Side-chain recognition at a bacterial peptidoglycan-binding domain-containing protein

The site on this bacterial peptidoglycan-binding domain-containing protein posed a problem of mixed chemistry. Charged and hydroxyl-bearing side chains lay among prolines and other nonpolar groups, so a partner had to cover greasy patches while compensating polar groups for the water they lost.

Target sequence: MADKNLSGLAWFKANQSKYPNSNKISALASGFKTSVQAFEKALKAAGATIIVSSTKRNKSRAYIMRYAWDVANKKTAPDKVPKITGVDINWDHGDAAKSIKAAKEMIGSSGFNIAYKPSLTSRHIEGKAIDWTIKWNKELKIKDKKGKEVVIKSSPKSGQNKELHAVGKTYGVVKLASDPPHWSTDGR

Starting minibinder, 85 residues: MLVTEETMEAARRFARNLRAYGPVRIYRGRDRAAVVARLVRDGIRMYNVYVLNARGELEAHVQYEAHEVEALEEFLRKRGVVEIN

This is the structural model for those sequences.
Amino acid sequence: MADKNLSGLAWFKANQSKYPNSNKISALASGFKTSVQAFEKALKAAGATIIVSSTKRNKSRAYIMRYAWDVANKKTAPDKVPKITGVDINWDHGDAAKSIKAAKEMIGSSGFNIAYKPSLTSRHIEGKAIDWTIKWNKELKIKDKKGKEVVIKSSPKSGQNKELHAVGKTYGVVKLASDPPHWSTDGR
Amino acid sequence: MLVTEETMEAARRFARNLRAYGPVRIYRGRDRAAVVARLVRDGIRMYNVYVLNARGELEAHVQYEAHEVEALEEFLRKRGVVEIN
């Protein structure tokens, strides 16, 4: 078959970079974006260093990873994978064994190297999460959403600081304790 | 400004908070240090890469998926850092 869009390792190598995630606050969903911008302004005014590493996760990228995993693990038949606009991939090699083998290559160590079933939805996919690293020196004098000054003298002097998490919550930017850079609308 | 033992102690403190979430590697160069933390998020193996200047201050944080190891290695190489144990 001369289909250049057939799934597999060649497709991965040629196409995976076409679906980048974002690290821009401008990519966040409008309500959360406003919350993050307000918290960012307060952090900057207090003299903190902020580096954003991730915001919106690309839905097309999530789709590719999830269905490569589903086909490889026989959870979705190659000819039953739903199509989405903007992702030119043919999961069906005309033979189930060939299709499954191609998907296994995509999720394996030469491809995405997927550990377990990826989700099609998450706070990052919804634009409702931000990965950022926040650091400061000495103490942080920061205003919460109500305009009250909070003086943070405790360690660590970073986004892992529990007093800072309380301040962020007033802005609607909630820390996920189990994921070091991750904050979201609800801590998930 | 050159990396000192104080720089590296700052990098080790930074790394200590990350070890609960997966393997962490520390890198030293002439004028900066780096910390690379592996984690799995939503099935995706990935790396958080942090760069500290010689004063121990954070100057970069980038994320790479596991298949992007060559880009990660190039990022570190351009900054002149090598892994230490």
């Amino acid at each position: 078959m001369a289909d250049k869009n057939l799934s597999g390792l060649a497709w991965f190598k040629a196409n995976q970079s076409k679906y980048p995630n974002s690290n821009k606050i401008s990519a966040l969903a409008s309500g959360f974006k406003t919350s993050v911008q307000a918290f960012e302004k307060a952090l900057k005014a207090a003299g903190a260093t902020i580096i954003v590493s991730s915001t919106k996760r690309n839905k097309s990228r999530a789709y590719i990873m999830r269905y490569a995993w589903d086909v490889a693990n026989k959870k979705t038949a190659p000819d039953k994978v739903p199509k989405i606009t903007g992702v030119d991939i043919n999961w069906d090699h005309g033979d189930a064994a060939k299709s499954i083998k191609a998907a296994k290559e995509m999720i394996g160590s030469s491809g995405f190297n997927i550990a377990y079933k990826p989700s099609l939805t998450s706070r990052h996919i919804e634009g409702k999460a931000i990965d950022w690293t926040i650091k400061w020196n000495k103490e942080l004098k920061i205003k919460d959403k109500k305009g009250k000054e909070v003086v943070i003298k405790s360690s660590p002097k970073s986004g892992q600081n529990k007093e800072l998490h309380a301040v962020g919550k007033t802005y609607g930017v909630v820390k996920l304790a189990s994921d070091p850079p991750h904050w979201s609308t609800d801590g998930r | 400004m050159l990396v000192t033992e104080e720089t590296m102690e700052a990098a080790r403190r930074f790394a200590r908070n990350l070890r609960a979430y997966g393997p962490v590697r520390i890198y030293r160069g002439r004028d900066r240090a780096a910390v690379v933390a592996r984690l799995v998020r939503d099935g995706i193996r990935m790396y958080n890469v942090y760069v500290l200047n010689a004063r121990g201050e954070l100057e970069a944080h980038v994320q790479y998926e596991a298949h992007e190891v060559e880009a990660l290695e190039e990022f570190l190489r351009k900054r002149g850092v090598v892994e230490i144990n």

All structures and binding outcomes here were computational estimates, and none was measured. Each candidate was made from the best design so far, called the parent, and compared with it. Mutations always refer to the binder.

1. The pair p.Ala60Arg and p.Glu65Gln scored far below the parent. On binder strand 4, Ala60 had only grazed target Ile51, while Glu65 had formed a salt bridge with target Arg61. The candidate could not be placed reliably. Either the lost negative charge or the added arginine might have been responsible.

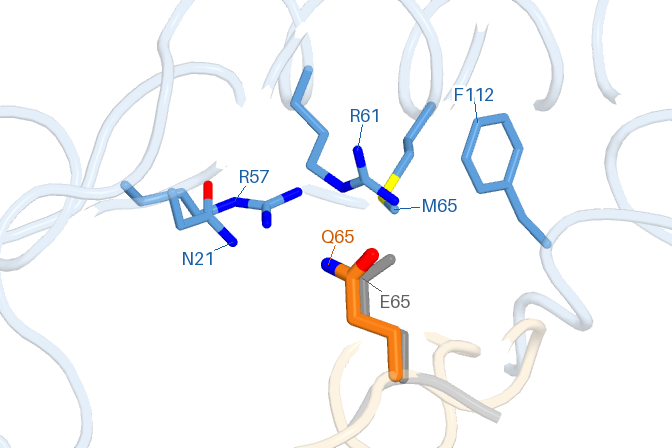
The p.Glu65Gln mutation overlaid on the parent's pose, with the old side chain gray, the new one orange, and target residues including Arg57 and Arg61 blue. In every panel, a dashed line is a polar contact in that particular model; the text counts only contacts that most of the models share.

2. With p.Tyr21Gln, computed binding went down sharply. Tyr21, in binder helix 1, had rested against target Ser178 and Pro180 and hydrogen-bonded to the backbone of target Ala177. Glutamine held no lasting contact, and binder Gly43 lost its backbone bond to target Ala115. A flexible amide probably could not replace an aromatic face against proline.

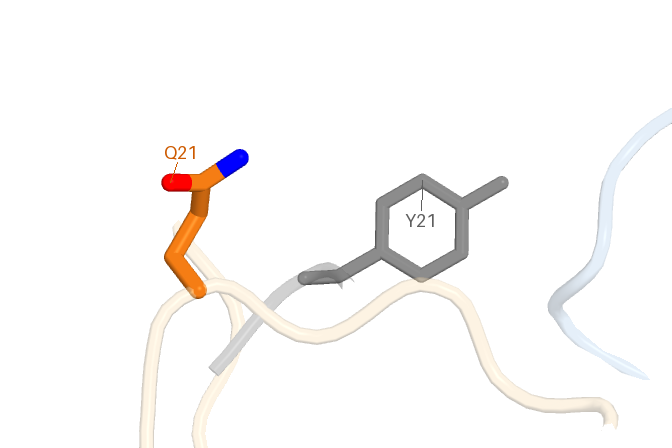
The p.Tyr21Gln mutation, with the parent overlaid on the new pose and no target residue near enough to draw.

3. Combining p.Tyr21Val and p.Gly43Ile was predicted to be strongly deleterious. No dependable binding mode emerged. Valine removed the binder's aromatic ring, while isoleucine added bulk where a binder loop had bonded to the backbone of target Ala115. Their effects could not be separated.

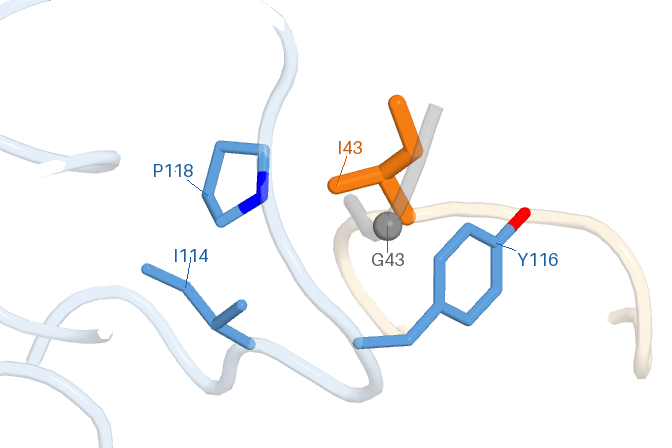
The p.Gly43Ile mutation beside target Ile114, Tyr116 and Pro118.

4. Predicted affinity was much lower for p.Asn17Val. In binder helix 1, asparagine had brushed target Pro156 and Gln160, and valine brushed only the latter. Distant contacts shifted both ways: binder Asp42 gained a salt bridge to target Arg57, while binder Arg45 lost its bond to the backbone of target Asn113. The position may prefer a polar group, though its faint contacts did not explain so large a drop.

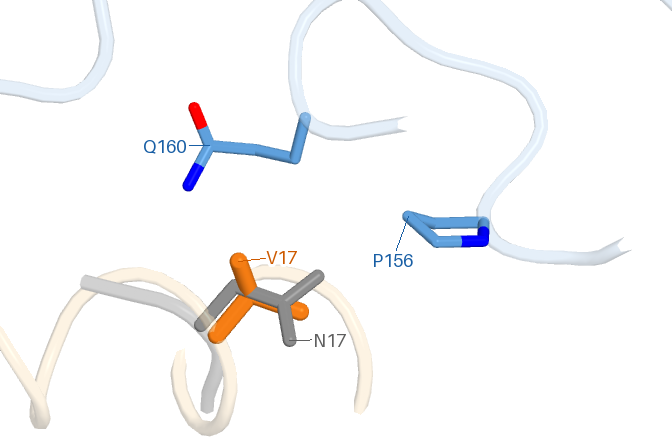
The p.Asn17Val mutation near target Pro156 and Gln160.

5. The p.Tyr21Ser candidate scored below the parent. Serine kept a hydroxyl but none of tyrosine's contacts with target Ala177, Ser178 and Pro180, presumably for lack of reach. Binder Phe14 gained contact with that proline, which may have made the loss milder than with glutamine.

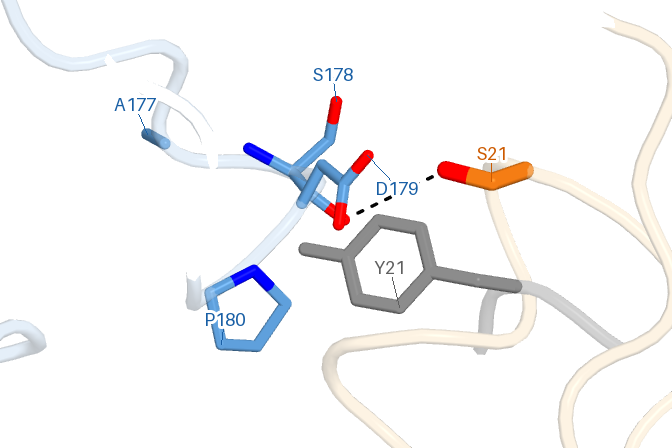
The p.Tyr21Ser mutation beside the target loop from Ala177 to Pro180.

6. Computed binding fell steeply with p.Glu65Met, and the model found no convincing complex. Methionine offered a long side chain but no charge to pair with target Arg61, suggesting that packing alone was insufficient at this strand position.

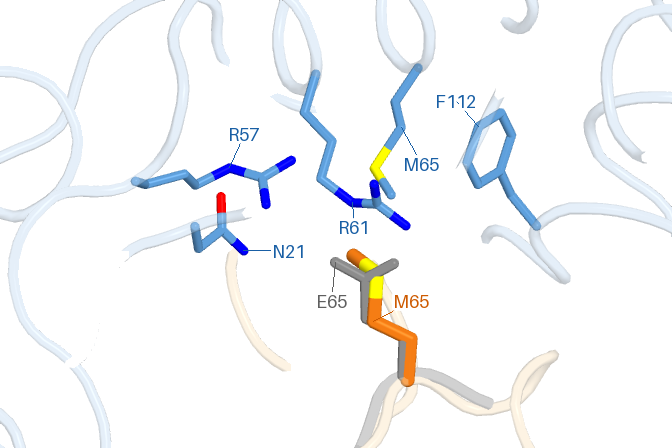
The p.Glu65Met mutation overlaid on the parent's pose, near target Arg57, Arg61 and Phe112.

7. Together, p.Tyr21Leu and p.Ala66Lys gave a much lower predicted affinity. The binder's placement became uncertain. Leucine lacked the ring and hydroxyl that had met the target loop around Pro180, and lysine put a long cation where a binder loop alanine had touched target Asn113. Neither could be blamed alone.

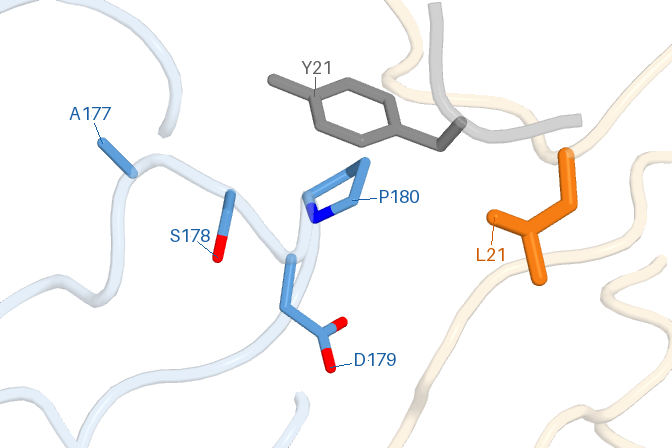
The p.Tyr21Leu mutation overlaid on the parent's pose, beside target Ala177 to Pro180.

8. The mutation p.His61Thr was predicted to be deleterious. From binder strand 4, histidine had lain against target Ile51, Ser53 and Pro181 and hydrogen-bonded to target Ser53 and Thr133. Threonine retained the Ile51 contact and bonded to the backbone of target Val52, but was apparently too short to span the target strands as the imidazole had.

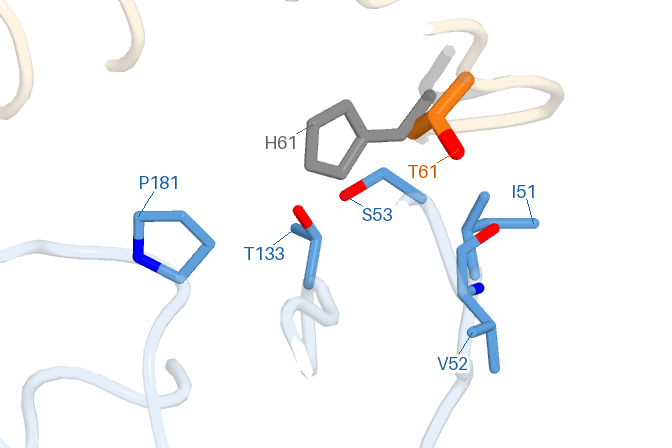
The p.His61Thr mutation among target Ile51, Val52, Ser53, Thr133 and Pro181.

9. On its own, p.Glu65Gln scored far below the parent and yielded no reliable complex. Glutamine nearly matches glutamate in shape but is neutral, so this candidate pointed to the charge pairing with target Arg61 as the important feature. This mutation alone could have accounted for the first candidate's decline.

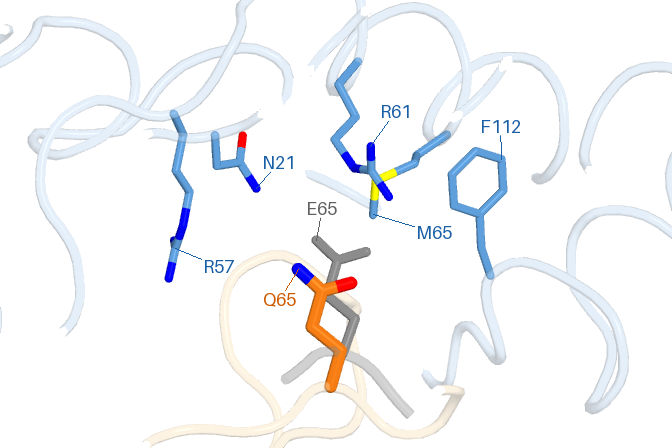
The p.Glu65Gln mutation near target Asn21, Arg57 and Arg61.

10. With p.Gly22Ser, computed binding went up, and the candidate became the parent. Neither residue made persistent contact with the target from this loop position just after binder Tyr21, so contacts did not explain the gain. Serine may have restrained a flexible backbone.

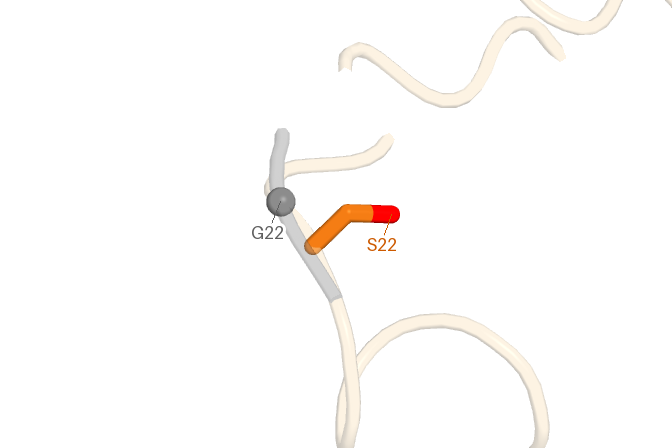
The p.Gly22Ser mutation, with no target residue close enough to draw.

11. Predicted affinity was far lower when p.Gly43Lys accompanied p.Tyr50Thr. In the binder loop, lysine leaned on target Tyr116 and Lys117 but lacked glycine's backbone bond to target Ala115. On binder strand 3, threonine gave up light contacts with target Thr133 and Pro181. Loop distortion, repulsion between lysines or loss of the ring could each have contributed.

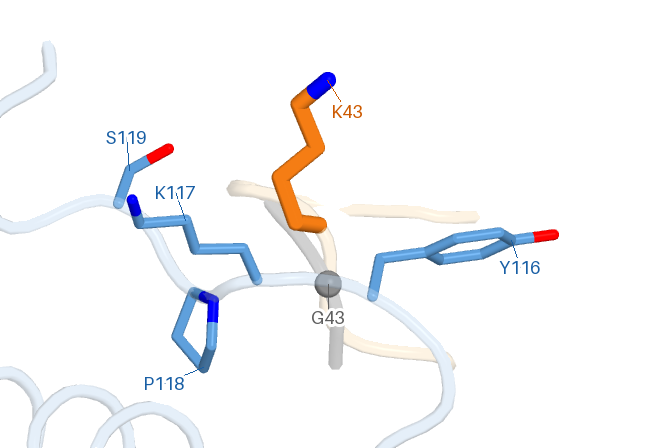
The p.Gly43Lys mutation alongside target Tyr116, Lys117, Pro118 and Ser119.

12. The combination of p.Asp42Tyr and p.Arg45Val was predicted to be highly deleterious. The binder's loop aspartate had touched target Ser119, whereas tyrosine met target Arg57 and His124. On binder strand 3, arginine had hydrogen-bonded to target Asn113 and the Ile114 backbone, whereas valine merely skimmed Asn113 and Ala115. Losing those bonds was a plausible cost, although neither mutation was tested alone.

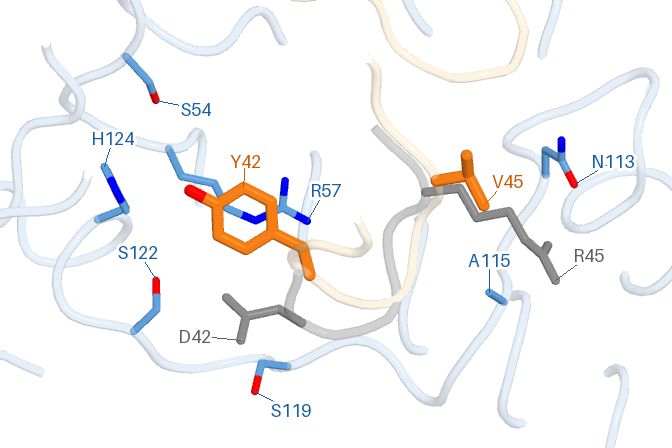
The p.Asp42Tyr and p.Arg45Val mutations among target Arg57, Asn113, Ala115, Ser119 and His124.

13. Computed binding went down with p.Asn48Asp. Both side chains, on binder strand 3, made only glancing contact with target Pro181, leaving the result unexplained by contacts. A new charge may have been costly to shield from water without a partner.

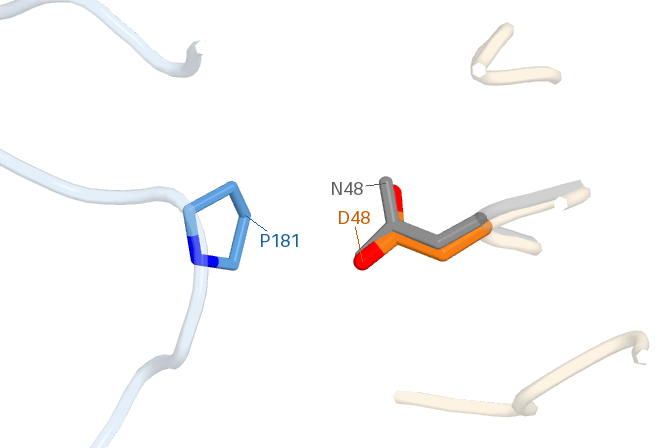
The p.Asn48Asp mutation next to target Pro181.

14. The p.Leu58Ile candidate scored above the parent and replaced it, carrying Ser22 forward. In this binder loop, isoleucine kept leucine's contacts with target Thr133 and Lys135 but no longer reached target Ile51. With no contact added, the gain may have come from branching nearer the backbone, which limits side-chain motion.

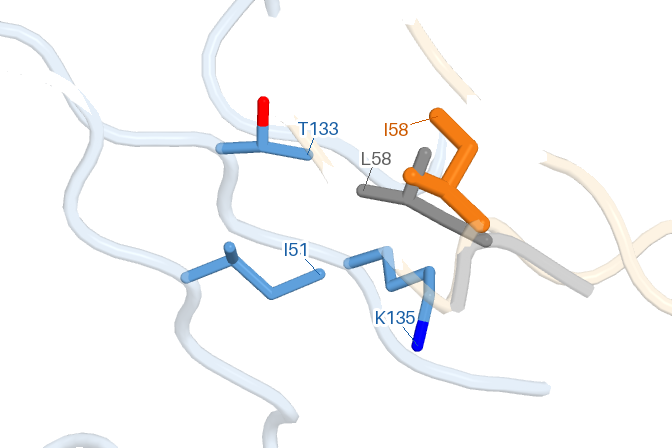
The p.Leu58Ile mutation facing target Ile51, Thr133 and Lys135.

15. For p.Glu65Tyr, predicted affinity was much lower. The parent's glutamate had hydrogen-bonded to target Asn21 and paired with target Arg61, whereas the candidate had no trustworthy bound arrangement. Like glutamine and methionine, tyrosine was uncharged, strengthening the inference that this position needed a carboxylate.

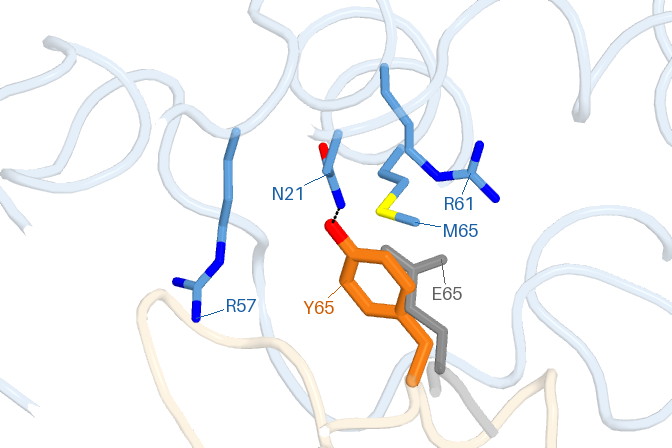
The p.Glu65Tyr mutation near target Asn21, Arg57, Arg61 and Met65.

16. Introducing p.Ile58Gln sent computed binding sharply down. Glutamine traded packing against target Thr133 and Lys135 for a hydrogen bond to that threonine, and binder Leu18 and Tyr21 lost contact with target Pro180 and Ser178, respectively. Threonine and lysine both carry hydrocarbon surfaces, which probably suited a nonpolar neighbour better.

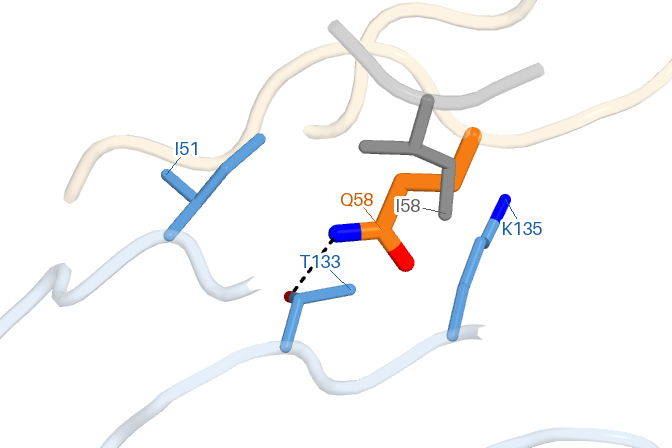
The p.Ile58Gln mutation beside target Ile51, Thr133 and Lys135.

17. The mutation p.Ile58Val was predicted to be roughly neutral, and the parent kept isoleucine. Valine stayed against target Thr133 without reaching target Lys135. A nonpolar, beta-branched side chain thus seemed to matter more than the lysine contact.

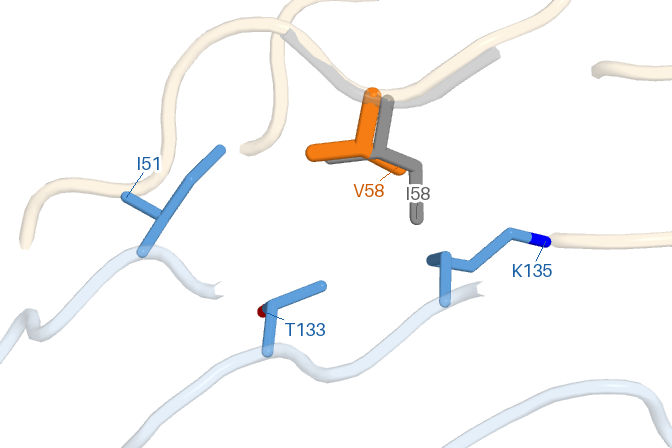
The p.Ile58Val mutation near target Ile51, Thr133 and Lys135.

18. Pairing p.Phe14Tyr with p.Asn17Glu was predicted to be beneficial, and both were retained. Neither helix 1 position had held a stable target contact in the parent. Tyrosine now lay against target Lys135, while glutamate met target Pro156 and hydrogen-bonded to target Ser158 and Gln160. Elsewhere, binder Glu65 and Glu68 gained salt bridges to target Arg57 and Arg61, respectively, although binder Gly43 lost a backbone bond to target Tyr116. Longer polar side chains may have anchored the helix, but the credit could not be divided.

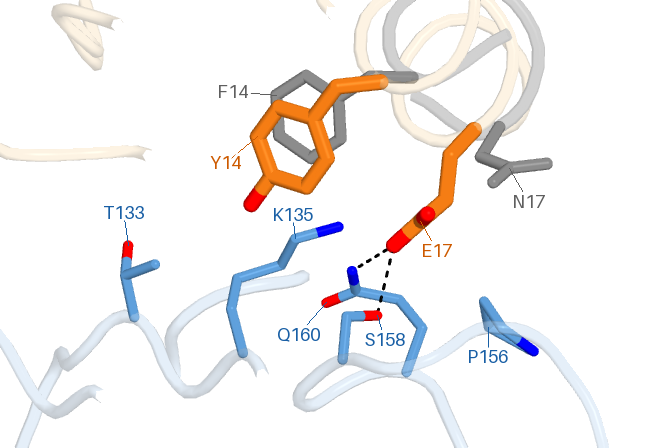
The p.Phe14Tyr and p.Asn17Glu mutations with target Thr133, Lys135, Pro156, Ser158 and Gln160.

The best design combined p.Phe14Tyr, p.Asn17Glu, p.Gly22Ser and p.Leu58Ile. It scored far above the starting binder, and its interface was predicted with confidence.

Final sequence: MLVTEETMEAARRYARELRAYSPVRIYRGRDRAAVVARLVRDGIRMYNVYVLNARGEIEAHVQYEAHEVEALEEFLRKRGVVEIN

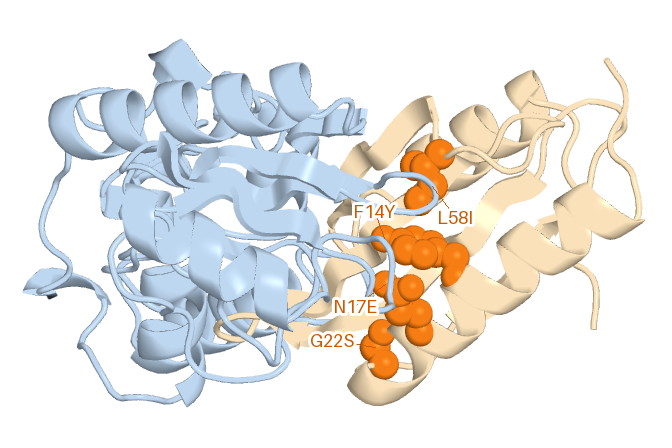
The whole final complex, with the target pale blue, the binder pale orange and side chains differing from the start as orange spheres.

For this target, the predictions favored a carboxylate at binder position 65 facing target Arg61, a tyrosine at binder position 21 against the target's Pro180 loop, and a histidine at binder position 61 bridging target Ser53 and Thr133. They preferred isoleucine or valine at binder position 58, serine at 22, and Tyr14 with Glu17 as a pair. Binder Gly43 and Arg45 engaged the target loop from Asn113 to Ala115, though they were changed only in double mutants. Binder Arg41, paired with target Asp131 and Asp179, also contributed to the modelled interface, as did binder Ile44, Gln63 and His67, but none was varied.

The predictions disfavored neutralizing binder Glu65, shrinking Tyr21 or His61, and placing glutamine at 58, valine at 17 or aspartate at 48. Overall, they favored keeping the binder's charge pairs and ring contacts intact while refining the helix and loops around them.